# Designing an antibody Fv against an Actinomycetes polyketide cyclase/dehydrase

Target, the polyketide cyclase/dehydrase: MTDIEIQHTFPASADTVWSWIGRTGDIASWIPAITTSRVDEDNVRHVVFADGEPARERITAFADDARTYTYTYIDGPLPLKHYESTISVTESTDGGADVRWAASFGAESAEVEAELATAISGIYSDALAELENQIGAA

Starting Fv: VH: QVQLVQSGAEVKKPGSSVKVSCKASGGSINKYALSWVRQAPGQGLEWMGGILVRYDYTNYAQKFQGRVTITADESTSTAYMELSSLRSEDTAVYYCARSKSYLLFSYKFDIWGQGTMVTVSS VL: DIQMTQSPSTLSASVGDRVTITCRASQSIDDYLAWYQQKPGKAPKLLIYKASRLHSGVPSRFSGSGSGTEFTLTISSLQPDDFATYYCQQGLSAPSTFGGGTKVEIK

The site combines a helical face running from Glu111 to Asp126, the loop from Gly76 to Pro79, and acidic patches at Asp51, Glu53 and Glu108. Initially, VH CDR-H2 lies along the helix, CDR-H3 reaches between helix and loop, and VL meets the loop, Glu53 and Glu108. Numbering is sequential along each chain, and residues without a VH or VL label belong to the target.

All structures and binding effects here come from prediction, not measurement. Each design is compared with its parent sequence, the best one so far.

## 1. VH Lys108Arg

VH Lys108Arg leaves predicted binding about the same, and the parent sequence stays. Arginine keeps the CDR-H3 salt bridge to Glu53 and adds packing against it, while VL Tyr49 loses its own contact there. Either positive side chain appears to suit this carboxylate.

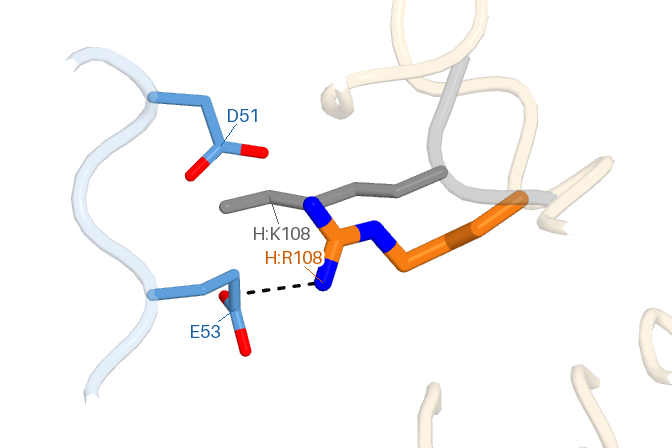
VH Lys108Arg near Asp51 and Glu53, with the old side chain gray, the new one orange and target residues blue. Throughout, dashed lines are the polar contacts of just the one model drawn; the discussion ignores those that don't recur across predictions.

## 2. VL Arg53Leu

VL Arg53Leu is a poorer predicted binder and is dropped. The CDR-L2 arginine forms a salt bridge with Glu53, which leucine cannot do. The mutant has no reliable placement on the target, so blaming the lost charge pair is an inference.

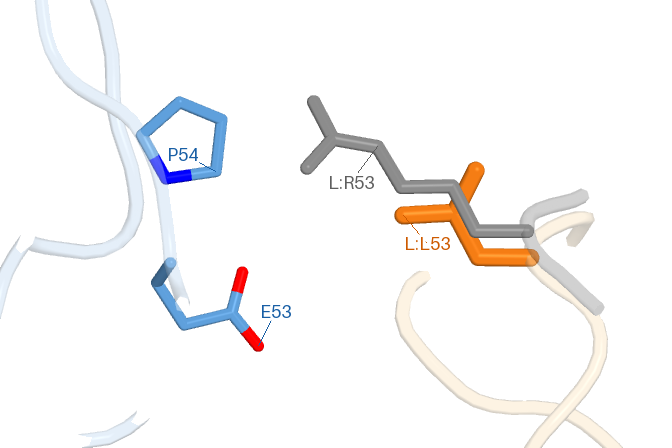
VL Arg53Leu beside Glu53 and Pro54.

## 3. VH Lys100Asn

With VH Lys100Asn, the Fv is a better predicted binder and becomes the parent sequence. The CDR-H3 lysine packs against Asp51 without forming a salt bridge, whereas asparagine only grazes it. VH Tyr107 gains packing on Pro77, and VH Leu103 leaves Ala119. The shorter side chain may let the loop settle more favorably.

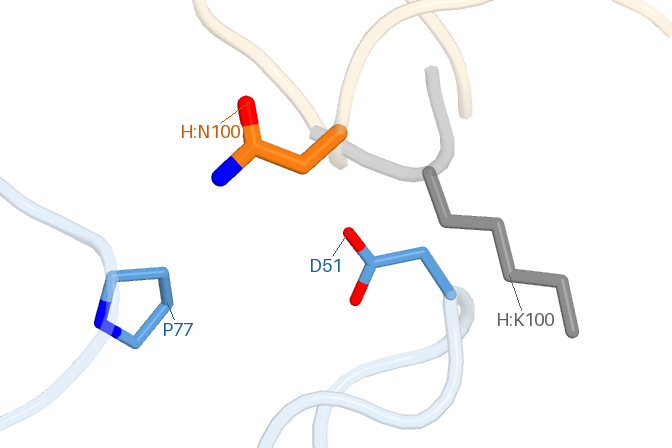
VH Lys100Asn with Asp51 and Pro77, the old binder superimposed on the new pose.

## 4. VH Tyr32Asn, Tyr102Phe, Phe105Ile and Tyr107Gly

Combining VH Tyr32Asn, Tyr102Phe, Phe105Ile and Tyr107Gly makes little difference to predicted binding, so none is kept. VH position 32 has no steady target contact either way. VH Phe102 retains Ile123 but loses Ala33. VH Ile105 gives up Pro79 and Val112, stays against Glu115 and adds a backbone hydrogen bond to it. VH Gly107 forfeits the tyrosine's contacts with Glu53 and Pro77. New helix packing by VH Tyr55 and Leu103 may offset these losses.

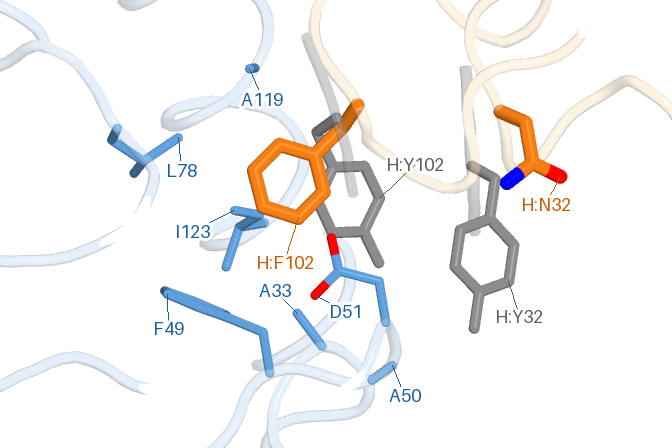
VH Tyr102Phe and Tyr32Asn, with target residues including Ala33, Leu78 and Ile123.

## 5. VH Lys108Pro

VH Lys108Pro is a far poorer predicted binder, with no dependable pose, and is discarded. Proline removes the charge that pairs with Glu53 and restricts the CDR-H3 backbone. Either effect could be responsible, and arginine, tolerated here, has neither.

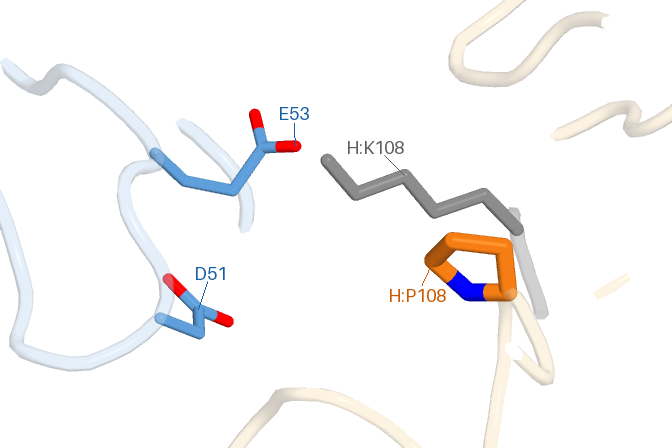
VH Lys108Pro near Asp51 and Glu53.

## 6. VH Lys31Glu, Tyr55Phe, Tyr107Lys and Lys108Tyr

The design carrying VH Lys31Glu, Tyr55Phe, Tyr107Lys and Lys108Tyr is a much poorer predicted binder and is set aside. Its pose is uncertain. In the parent sequence, VH Lys31 has no steady contact, VH Tyr55 hydrogen-bonds to Asp126 and the Gly122 backbone, and VH Tyr107 and Lys108 both engage Glu53. Removing polar anchors at both patches plausibly hurts, though no single mutation can be blamed.

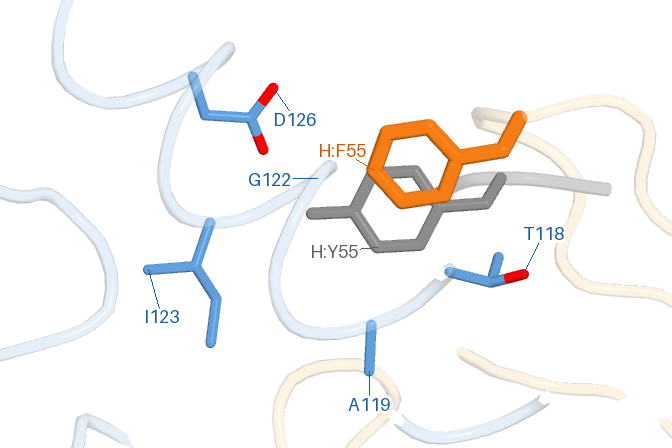
VH Tyr55Phe beside Thr118, Gly122 and Asp126.

## 7. VL Leu92Met

VL Leu92Met gives a poorer predicted binder, so leucine stays. This CDR-L3 leucine packs on Pro79 and Glu108, while methionine reaches only Glu108. VH Phe105 also loses Pro79, although VL Tyr32 gains a hydrogen bond to the Gly76 backbone. The branched side chain may support packing around the proline better than a flexible one.

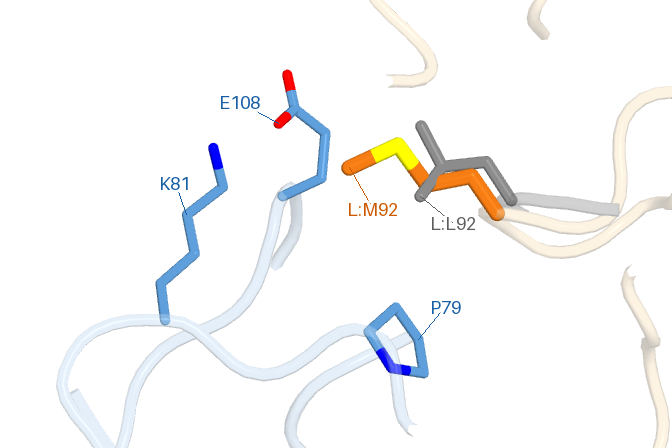
VL Leu92Met near Pro79, Lys81 and Glu108.

## 8. VH Tyr32Asn, Leu52Gly, Phe105Tyr and VL Tyr32His

Together, VH Tyr32Asn, Leu52Gly and Phe105Tyr with VL Tyr32His make a poorer predicted binder, and the parent sequence stands. VH positions 32 and 52 lack steady contacts before and after. VH Tyr105 adds a hydrogen bond to Glu115 but leaves Pro79. VL His32 keeps Pro79 but loses the tyrosine's hydrogen bond to the Leu78 backbone, and VH Tyr107 leaves Pro77. A looser hold on this target loop is a possible cause.

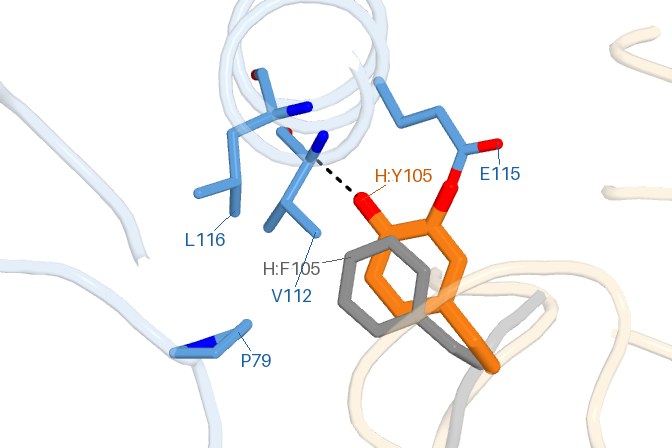
VH Phe105Tyr among Pro79, Val112, Glu115 and Leu116.

## 9. VH Lys31Thr, Leu52Glu, Tyr55Asp and VL Tyr32Asp

VH Lys31Thr, Leu52Glu and Tyr55Asp plus VL Tyr32Asp yield a far poorer predicted binder, which cannot be placed with confidence and is not kept. VH positions 31 and 52 have no steady contacts to lose, but the tyrosines hold Gly122 and Asp126 on one side and Leu78 and Pro79 on the other. The new carboxylates may also be repelled by this acidic site.

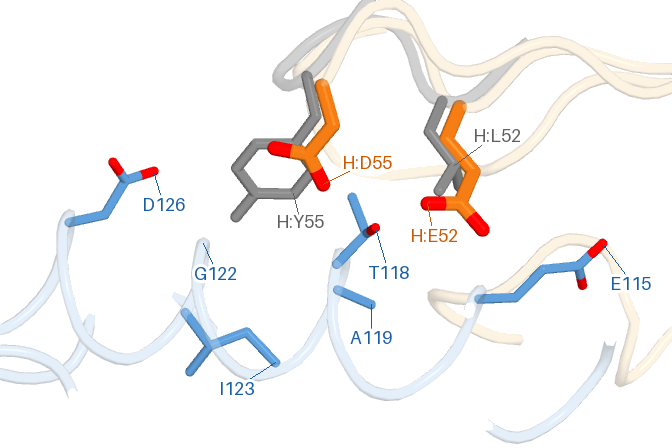
VH Tyr55Asp and Leu52Glu, with Glu115, Gly122 and Asp126.

## 10. VL Ser93Asp

VL Ser93Asp is a better predicted binder and is carried forward. The CDR-L3 serine only brushes Val112, whereas aspartate hydrogen-bonds to Ser109 and packs against Glu108 despite their like charges. VL Gln27 gains a hydrogen bond to Glu108, VH Asn59 engages Glu111, and VL Asp30 no longer sits close to Glu108. These changes seem to outweigh the new repulsion.

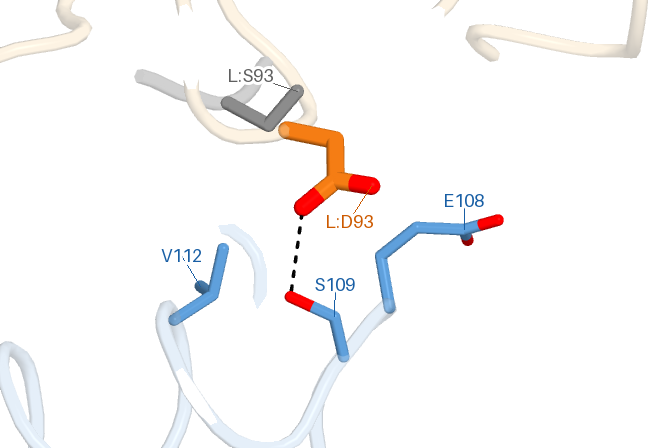
VL Ser93Asp with Glu108, Ser109 and Val112.

## 11. VH Lys108Arg

On the updated parent sequence, VH Lys108Arg is again about level in predicted binding, and lysine remains. Arginine preserves the Glu53 salt bridge and adds a hydrogen bond to the Asp51 backbone. The extra bond brings no evident benefit, suggesting that the charge pair is what matters.

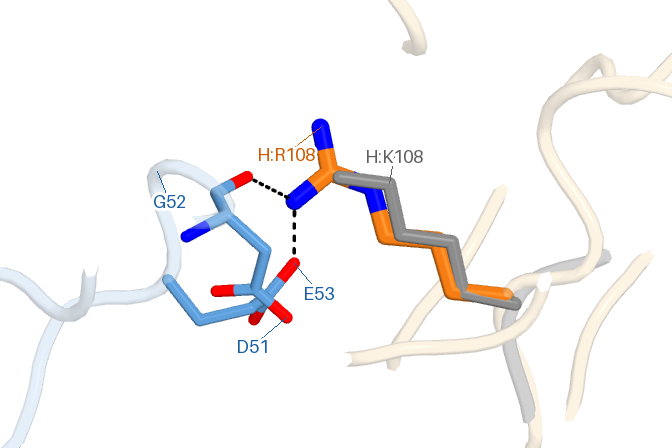
VH Lys108Arg beside Asp51, Gly52 and Glu53.

## 12. VH Tyr107Asn and VL Tyr49Leu

Pairing VH Tyr107Asn with VL Tyr49Leu produces a better predicted binder, the new parent sequence. VH Asn107 loses the tyrosine's hydrogen bond to Glu53 and its packing on Pro77, and the framework residue VL Leu49 has only a marginal contact with Glu53. Meanwhile, VH Ser101 gains a backbone hydrogen bond to Asp51 and VH Lys108 packs on Glu53. Reduced crowding may help, but the contacts do not clearly explain the gain.

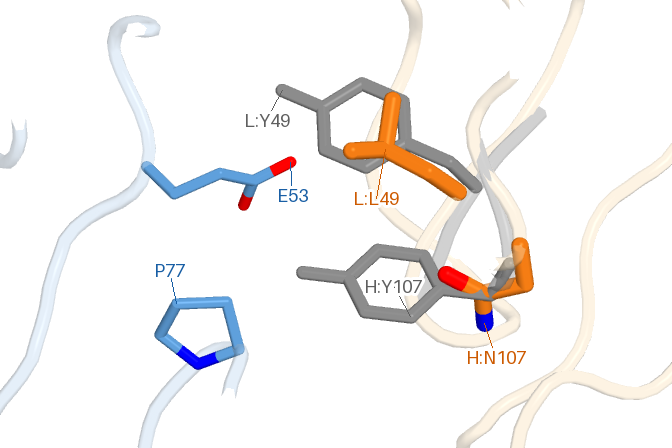
VH Tyr107Asn and VL Tyr49Leu near Glu53 and Pro77.

## 13. VH Asn100Lys and Tyr102Phe

VH Asn100Lys with Tyr102Phe is a poorer predicted binder, and both are dropped. Lysine still packs on Asp51 but lacks the hydrogen bond that asparagine now makes to its backbone. VH Phe102 keeps Ile123 and trades Ala33 for Phe49, Leu78 and Ala119, so broader hydrophobic packing does not guarantee improvement. The result agrees with the preference for asparagine in design 3, without isolating it.

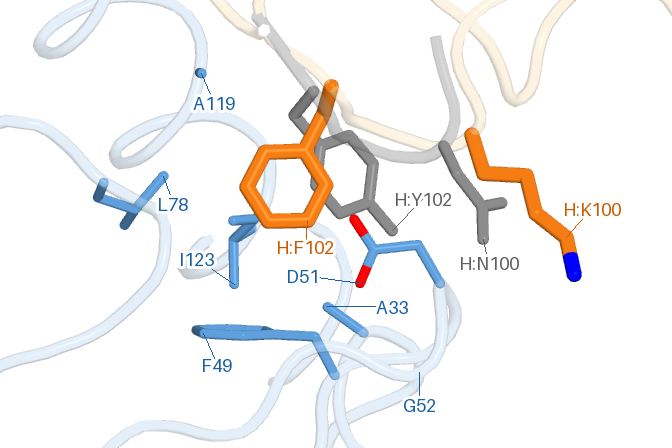
VH Tyr102Phe and Asn100Lys, with Phe49, Asp51, Leu78 and Ile123.

## 14. VH Ser101Arg, Tyr102Met, Phe105Ile and Asn107Tyr

With VH Ser101Arg, Tyr102Met, Phe105Ile and Asn107Tyr, the Fv is a better predicted binder, and all are kept. VH Arg101 replaces a backbone hydrogen bond to Asp51 with a salt bridge and packs on Pro77. Restored VH Tyr107 regains Glu53 and Pro77. VH Met102 gives up Ala33 and Ile123 and only skims Ala119, while VH Ile105 exchanges the ring's packing for a backbone hydrogen bond to Glu115. Polar gains may outweigh lost aromatic packing, but the credit cannot be divided.

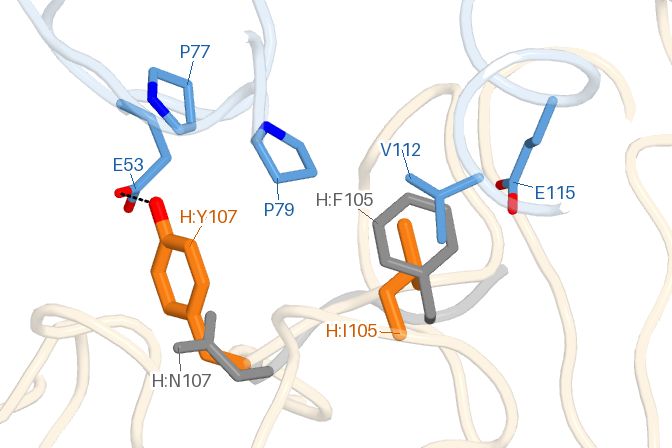
VH Phe105Ile and Asn107Tyr, with Glu53, Pro77, Pro79, Val112 and Glu115.

## The resulting Fv and what the target favors

Design 14 is the best overall: VH: QVQLVQSGAEVKKPGSSVKVSCKASGGSINKYALSWVRQAPGQGLEWMGGILVRYDYTNYAQKFQGRVTITADESTSTAYMELSSLRSEDTAVYYCARSNRMLLISYKFDIWGQGTMVTVSS VL: DIQMTQSPSTLSASVGDRVTITCRASQSIDDYLAWYQQKPGKAPKLLILKASRLHSGVPSRFSGSGSGTEFTLTISSLQPDDFATYYCQQGLDAPSTFGGGTKVEIK

It carries VH Lys100Asn, Ser101Arg, Tyr102Met and Phe105Ile, plus VL Tyr49Leu and Ser93Asp. It is a far better predicted binder than the starting Fv, with a confidently modelled interface.

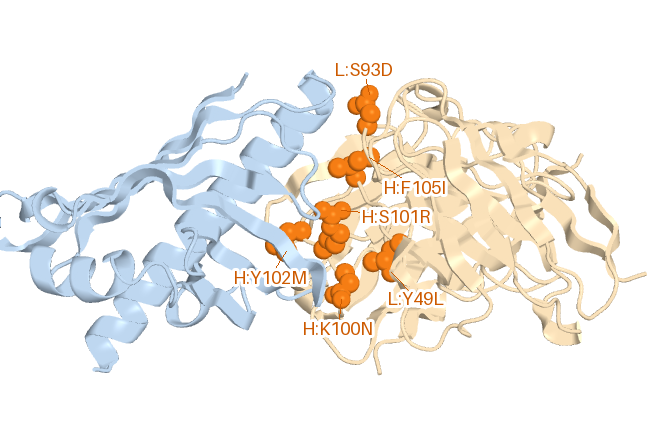
The final complex, with the target pale blue, the binder pale orange and side chains that differ from the start as orange spheres.

The predictions favor positive side chains at Glu53, supplied by VL Arg53 and by lysine or arginine at VH position 108. Near Asp51 they favor a small, neutral VH Asn100, with VH Arg101 providing the salt bridge in the best design. Beside Glu108 and Ser109, they prefer aspartate to serine at VL position 93 and leucine to methionine at VL position 92.

Along the helix, the best model uses VH Arg54 and the VH Tyr55 hydroxyl for Asp126, and the CDR-H3 backbone for Glu115. VH Leu103 packs between Leu78 and Leu116, while VL Tyr32 offers both packing and hydrogen bonds to the Gly76–Pro79 loop. Large aromatics appear dispensable at VH positions 102 and 105.

The predictions disfavor removing the positive partners of Glu53, particularly with proline at VH position 108. Replacing VH Tyr55 or VL Tyr32 also looks risky, although that evidence comes only from combined mutations. Added negative charge calls for caution at this acidic site unless, like VL Asp93, it finds a hydrogen-bond partner.